Scientist: The target is gamma-butyrobetaine hydroxylase-like N-terminal domain-containing protein, from bacteria.

Target sequence: MTENNFALFPNSLKKQGDDSLFIDWNDGHQGILGWKHLRGNCPCATCRDERDKPANPFHILKPSELVQPAPTSLVPVGHYAYRIVWNDGHDSGIYTLESLRALCQCQECIAKKTTT

Starting nanobody, numbered sequentially along its chain: QVQLVESGGGSVQAGGSLRLSCAASGNTSSIVAVGWFRQAPGKEREGVAALNTYYGYTYYADSVKGRFTVSLDNAKNTVYLQMNSLKPEDTALYYCAAKVMSRRGDFDYDYEYAYWGQGTQVTVSA

The predicted pose of the binder on its target:
Amino acid sequence: MTENNFALFPNSLKKQGDDSLFIDWNDGHQGILGWKHLRGNCPCATCRDERDKPANPFHILKPSELVQPAPTSLVPVGHYAYRIVWNDGHDSGIYTLESLRALCQCQECIAKKTTT
Amino acid sequence: QVQLVESGGGSVQAGGSLRLSCAASGNTSSIVAVGWFRQAPGKEREGVAALNTYYGYTYYADSVKGRFTVSLDNAKNTVYLQMNSLKPEDTALYYCAAKVMSRRGDFDYDYEYAYWGQGTQVTVSA
Repeated sequence: MTENNFALFPNSLKKQGDDSLFIDWNDGHQGILGWKHLRGNCPCATCRDERDKPANPFHILKPSELVQPAPTSLVPVGHYAYRIVWNDGHDSGIYTLESLRALCQCQECIAKKTTT
Repeated sequence: QVQLVESGGGSVQAGGSLRLSCAASGNTSSIVAVGWFRQAPGKEREGVAALNTYYGYTYYADSVKGRFTVSLDNAKNTVYLQMNSLKPEDTALYYCAAKVMSRRGDFDYDYEYAYWGQGTQVTVSA
């Protein structure tokens, strides 16, 4: 069996149903990433800052925060990342291929997280 | 619209060396990887070596590891395959190919070797 000399490169990306992104990786890994999971882990500075804040008990949800996250567009950024444009108007997140691999929710990846 | 031209093939005795060149022109910024493939008579085409143009990572088939080296000259848009310690079983028609991203839909992307050179013959005598 021949192993690749480089870590991460997709063979394909595609939408799987309405709720996830499927990535076939060059090392044979079959990646599945839920859109809700991707939205909640958006890598942009604003989203990271919001995740780092203490909970605000007086926070009032905006109408956009009540909508189930769904992508409207998946746009390549160079050869190293994808930008996701969301139905809530958010479009600042650039997901590197490395971050997409780290966010994988396939059964194999979930099992690894639950054993530690 | 990528054009690839191989050169550097020829005949050599076993144990010898050759360097193949793959010159790229056209929309070269669209290329995500360059691969070298070979096909001997009566055999399936097989991957030999590849180079990821962004990260610079390389891949080699087990049969050529330690003997072949792939490299990139960005200034010339040329990928090289240095072939050392050549064996008769390396005799084949060698192709370079460019991997590009193809959009299949709003969320669907494929990465495929879409552009191929004409090939250059390598013959290794016992």

Colleague: All structures and binding effects here are predicted, not measured.

Scientist: The first step makes K99M and D110G in the binder's CDR3. Does binding survive intact?

Colleague: Yes, predicted binding is about the same. M99 settles against target F9, which lysine only grazed, while position 110 stays peripheral. The pose shifts, trading some hydrogen bonds for new contacts. The start remains the working design.

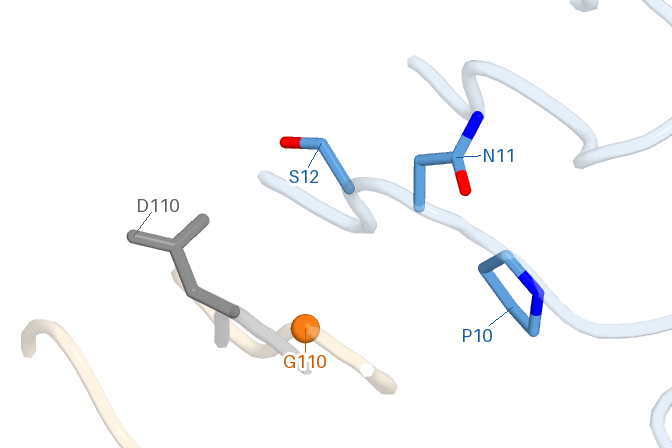
D110G near target P10, N11 and S12, with the old side chain gray, the new one orange and target residues blue. The close-ups each come from a single predicted structure, whose polar contacts are dashed; only those that persist from model to model count as bonds in the text.

Scientist: Does V32A, in CDR1, bind less or more avidly than the working design?

Colleague: About equally, by prediction, so it isn't adopted. Alanine still reaches target F9 and H79, suggesting that valine's extra methyl groups add little here.

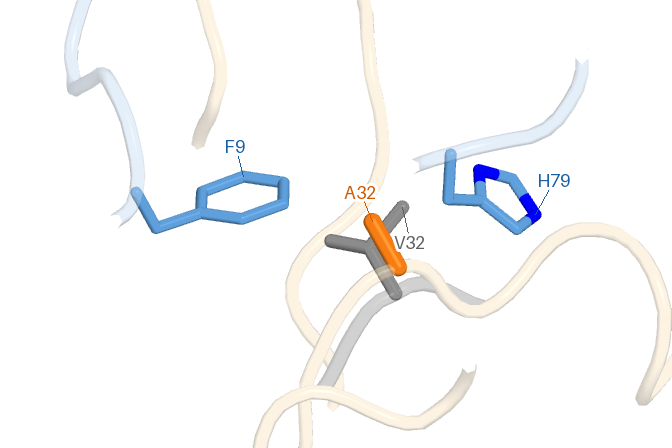
V32A with target F9 and H79.

Scientist: True or false: Y111F, in CDR3, would cost some binding.

Colleague: False; predicted binding is retained. Removing the hydroxyl ends a hydrogen bond to target Y82, but the residue still lies against F9, P10 and N11, adds L13 and keeps its backbone pairing with N11. The hydroxyl seems dispensable, though with no gain, tyrosine stays.

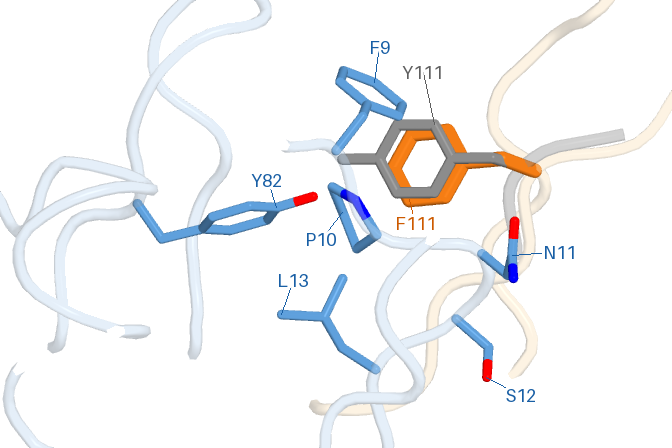
Y111F with target F9, P10, N11, L13 and Y82.

Scientist: Does binding survive F107N, Y109H and Y111F together in CDR3?

Colleague: No, it is predicted to weaken, and the set is dropped. The variant cannot be placed reliably. Binder F107 had covered target K15 and P71 through L74, while Y109 lay against L74, P76 and Y82. Since Y111F alone was tolerated, suspicion falls on swapping those two rings for smaller polar groups.

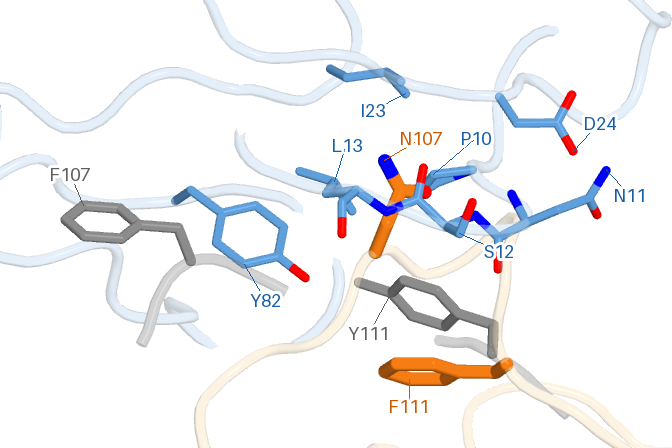
F107N and Y111F laid onto the earlier pose, with target P10, N11, L13 and Y82.

Scientist: Is binding tighter or looser with D110E, in CDR3?

Colleague: Neither, in the model, so aspartate stays. The longer acid keeps the charge and still only brushes target N11 and S12.

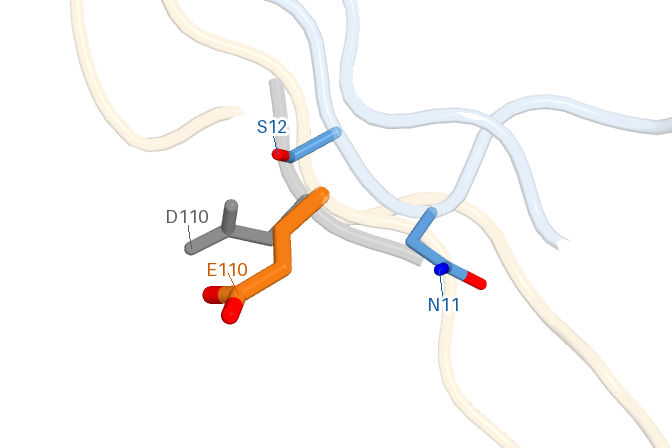
D110E beside target N11 and S12.

Scientist: True or false: Y59D, in CDR2, would cost binding.

Colleague: False; it gains predicted binding and becomes the working design. Tyrosine rested against target E3, whereas aspartate has no consistent partner. The contacts don't explain the improvement.

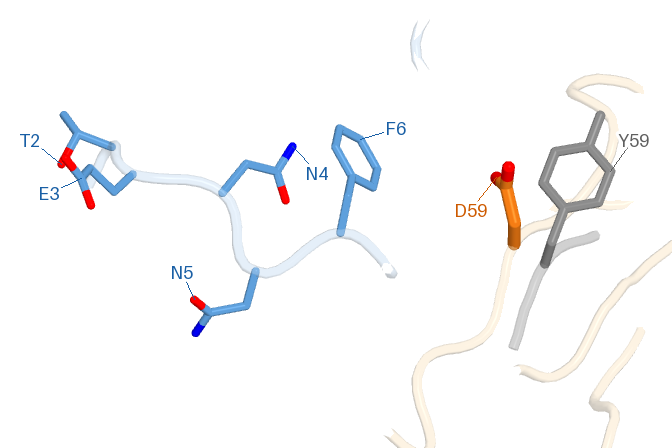
Y59D near target T2, E3, N4, N5 and F6.

Scientist: With D59 in place, does binding survive D110E?

Colleague: Yes, intact by prediction. Either acid again sits loosely beside target N11 and S12, so the extra methylene seems to offer nothing. We keep D110.

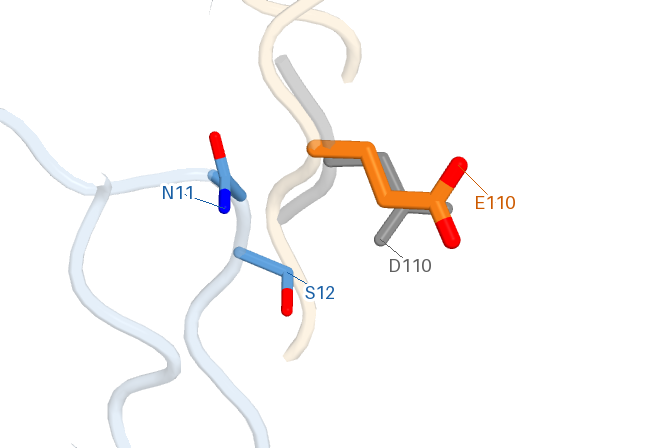
D110E with target N11 and S12.

Scientist: How avidly does it bind with N52F in CDR2, plus K99Y and F107N in CDR3?

Colleague: Far less avidly, the prediction says, and all three are discarded. No dependable pose emerges. Binder N52 had skimmed target A7 and F9, and K99 lay against F9, so new rings might crowd that area. F107 also gives up its broad hydrophobic surface again. These effects can't be separated.

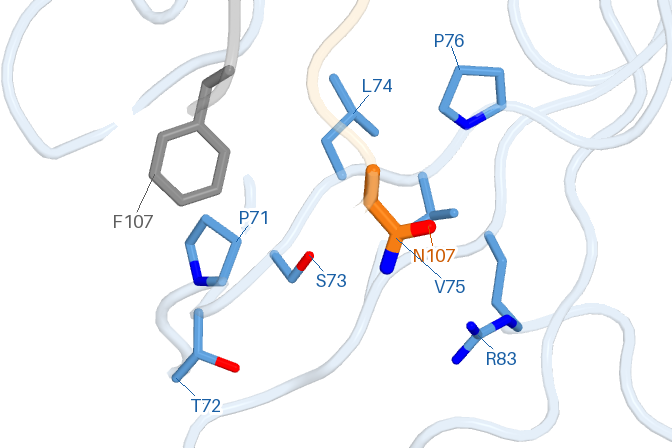
F107N laid onto the earlier pose, with target P71, T72, S73 and L74.

Scientist: True or false: N52R, D59Y and D110R together would cost binding.

Colleague: False; predicted binding holds about level. R52 meets target F9 and forms a salt bridge with E98, Y59 contacts F6 and A7, and R110 leans on S12. Binder D108 loses its hydrogen bond to target K15, while F107 gains one. More contacts bring no clear benefit, so the working design stands.

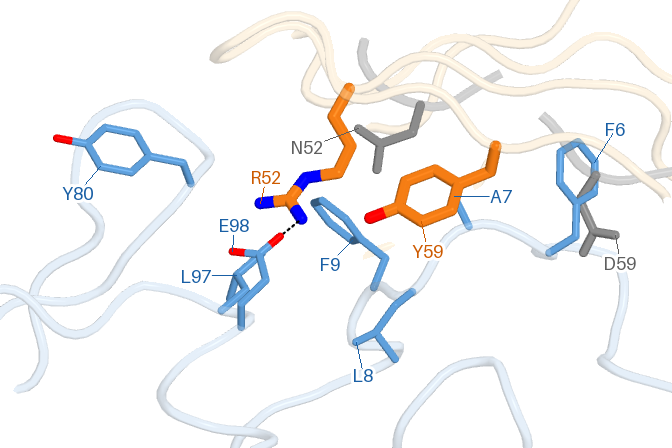
N52R and D59Y with target F6, A7, F9 and E98.

Scientist: Does binding survive Y109N by itself?

Colleague: No, predicted binding falls sharply, and tyrosine stays. Y109 paired its backbone with target L13, hydrogen-bonded to the L74 backbone, and rested among L74, P76 and Y82. The variant has no trustworthy pose, but a small polar amide plausibly suits that largely hydrophobic patch poorly.

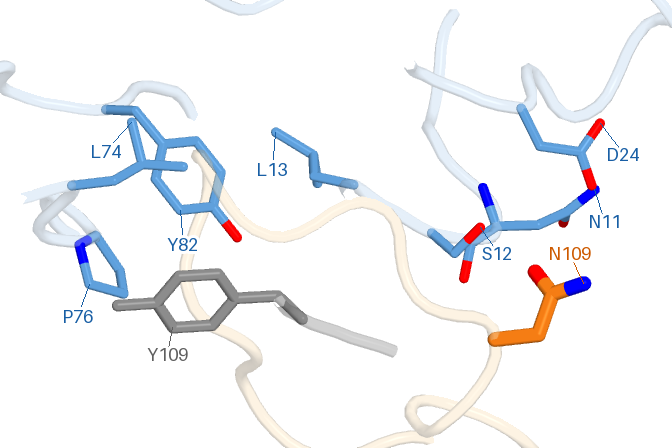
Y109N laid onto the earlier pose, with target L13, L74, P76 and Y82.

Scientist: Does S29R in CDR1 with Y109T bind less or more avidly?

Colleague: Much less, as modelled, so neither is kept. The binding geometry becomes uncertain. Binder S29 had a backbone hydrogen bond to target H79, which arginine could in principle retain. Another small polar residue at 109 is the likelier cause, though it isn't isolated.

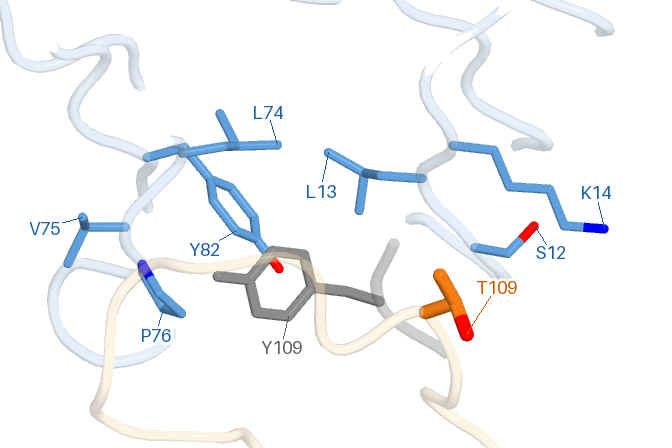
Y109T laid onto the earlier pose, with target L13, L74, P76 and Y82.

Scientist: True or false: Y57W in CDR2, with D106S and Y109G in CDR3, would cost binding.

Colleague: True, a large loss is predicted, and the set is dropped. Again there is no reliable placement. Binder Y57 had contacted target F6 and A7, and D106 only grazed L74. Glycine removes the whole side chain at 109 and may loosen the loop, but the other mutations could contribute.

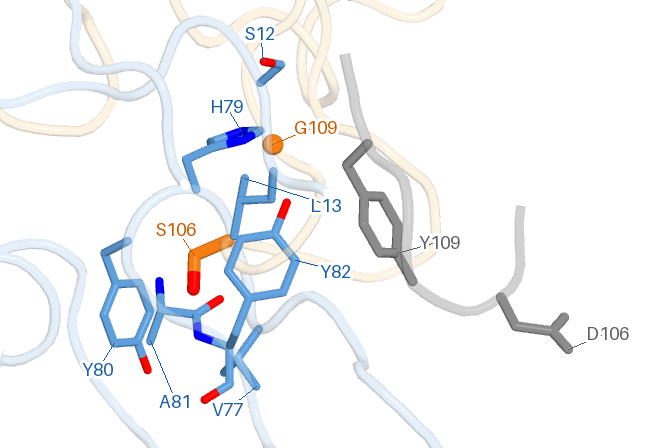
Y109G and D106S laid onto the earlier pose, with target L13, H79, Y80 and Y82.

Scientist: Does binding survive Y54F, in CDR2?

Colleague: Yes, it is expected to stay about the same. Either ring rests against target Y80, so the hydroxyl appears unimportant. The working design is unchanged.

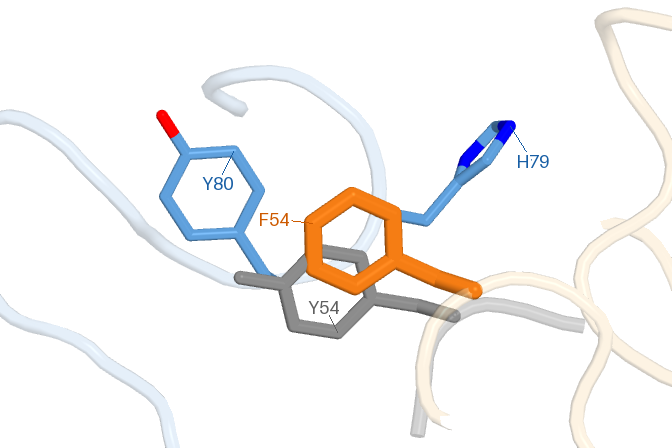
Y54F with target H79 and Y80.

Scientist: Is binding stronger or weaker with Y57E and D106Y?

Colleague: About equal in the prediction, so they aren't carried forward. Glutamate gives up target F6 and scarcely reaches A7. Y106 contacts target S73 and pairs backbones with L74, but the pose moves and binder F107 loses L74. Gains and losses may cancel.

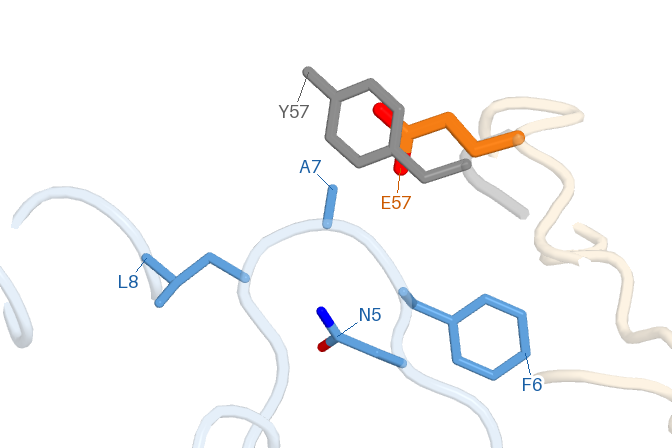
Y57E near target N5, F6, A7 and L8.

Scientist: True or false: A33Q in CDR1, with N52R and Y109V, would cost binding.

Colleague: False; predicted binding improves greatly, making this the working design. The pose shifts. Q33 hydrogen-bonds to target E3, where alanine had no steady partner, and R52 lies against F9 and H79. Binder D59 now hydrogen-bonds to the target's A7 backbone. V109 keeps the backbone pairing with L13 but loses tyrosine's other contacts.

Scientist: How does that fit the other substitutions at 109?

Colleague: The ring is evidently not essential in this combination. Valine is nonpolar and favors an extended backbone, which may preserve the pairing. Yet similarly shaped threonine fared badly in other company, so Q33 and R52 may be compensating. No single mutation earns the credit.

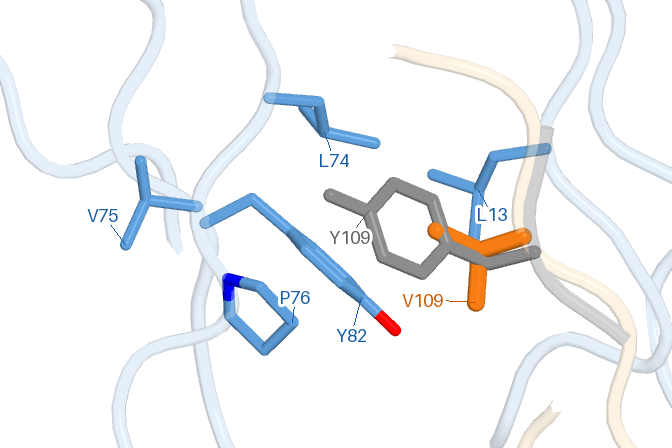
Y109V with target L13, L74, P76 and Y82.

Scientist: Does binding survive V32I and Y54H?

Colleague: Yes, and it is predicted to improve, so both join the working design. The longer isoleucine regains target F9, which valine lost in the shifted pose, and keeps H79. H54 retains H79 but lets go of G78. Binder framework residues R45 and W116 also pick up target M1. Better filling beside F9 may help, though neither mutation is tested alone.

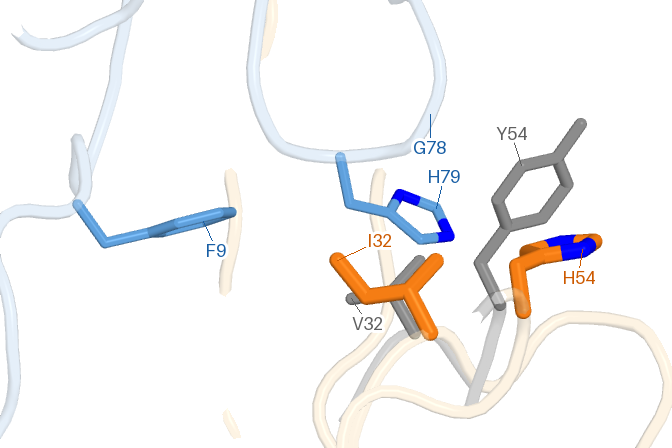
Y54H and V32I with target F9, G78 and H79.

Scientist: Do D59Y, K99M and D110F together make it bind less or more avidly?

Colleague: Less avidly, by prediction, so they are rejected. Binder K99 and D110 had formed salt bridges with target E3 and K14, which uncharged replacements cannot make. Y59 keeps target F6 but loses the A7 hydrogen bond. The pose moves, and binder Q33 lets go of E3. Positions 99 and 110 tolerated change earlier, probably because those bridges had not yet formed.

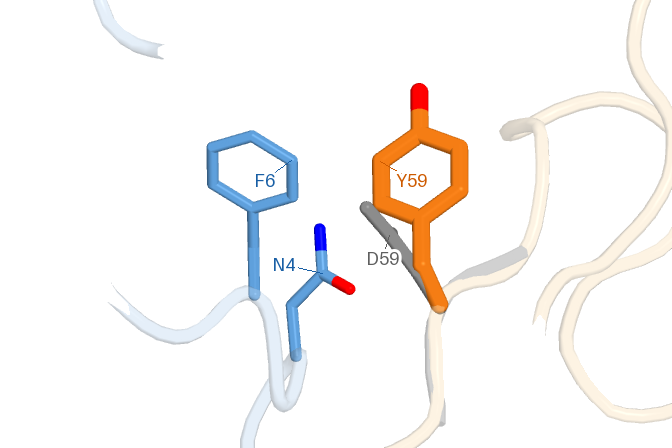
D59Y near target N4 and F6, with the old binder laid onto the new pose.

Scientist: Which design comes out best overall?

Colleague: The one carrying V32I, A33Q, N52R, Y54H, Y59D and Y109V. It is predicted to bind far better than the start, with moderate confidence in its interface.

Its sequence: QVQLVESGGGSVQAGGSLRLSCAASGNTSSIIQVGWFRQAPGKEREGVAALRTHYGYTDYADSVKGRFTVSLDNAKNTVYLQMNSLKPEDTALYYCAAKVMSRRGDFDVDYEYAYWGQGTQVTVSA

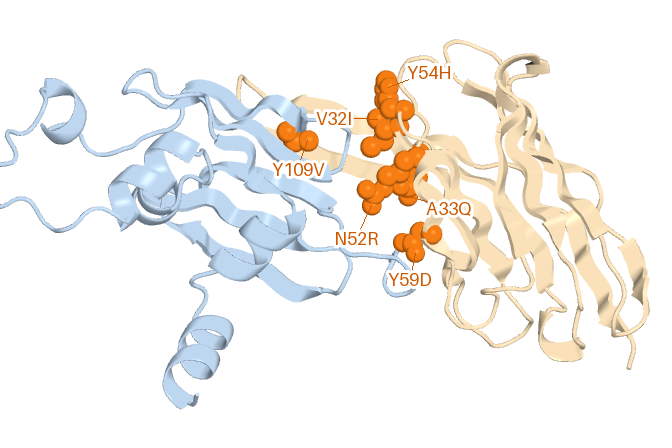
The final complex, with the target pale blue, the binder pale orange and side chains that differ from the start as orange spheres.

Scientist: What does this target want from a binder?

Colleague: The predictions favor a CDR3 running along the target's strand, with binder 109 and 111 pairing backbones with L13 and N11. They favor aromatic rings at binder 107, against target L21, W35, P71 and L74, and at 111, against F9 and P10. At 109, tyrosine serves, as does valine alongside Q33 and R52.

Around target F9 and H79, the favored combination is hydrophobic I32, long R52 and a ring at 54. The polar contacts worth keeping are binder Q33 and K99 with target E3, D110 with K14, and D59 with the A7 backbone.

The predictions argue against small polar residues or glycine at 109, against asparagine at 107, though it was only tried in combinations, and against replacing the charges at 59, 99 and 110 together once they have partners.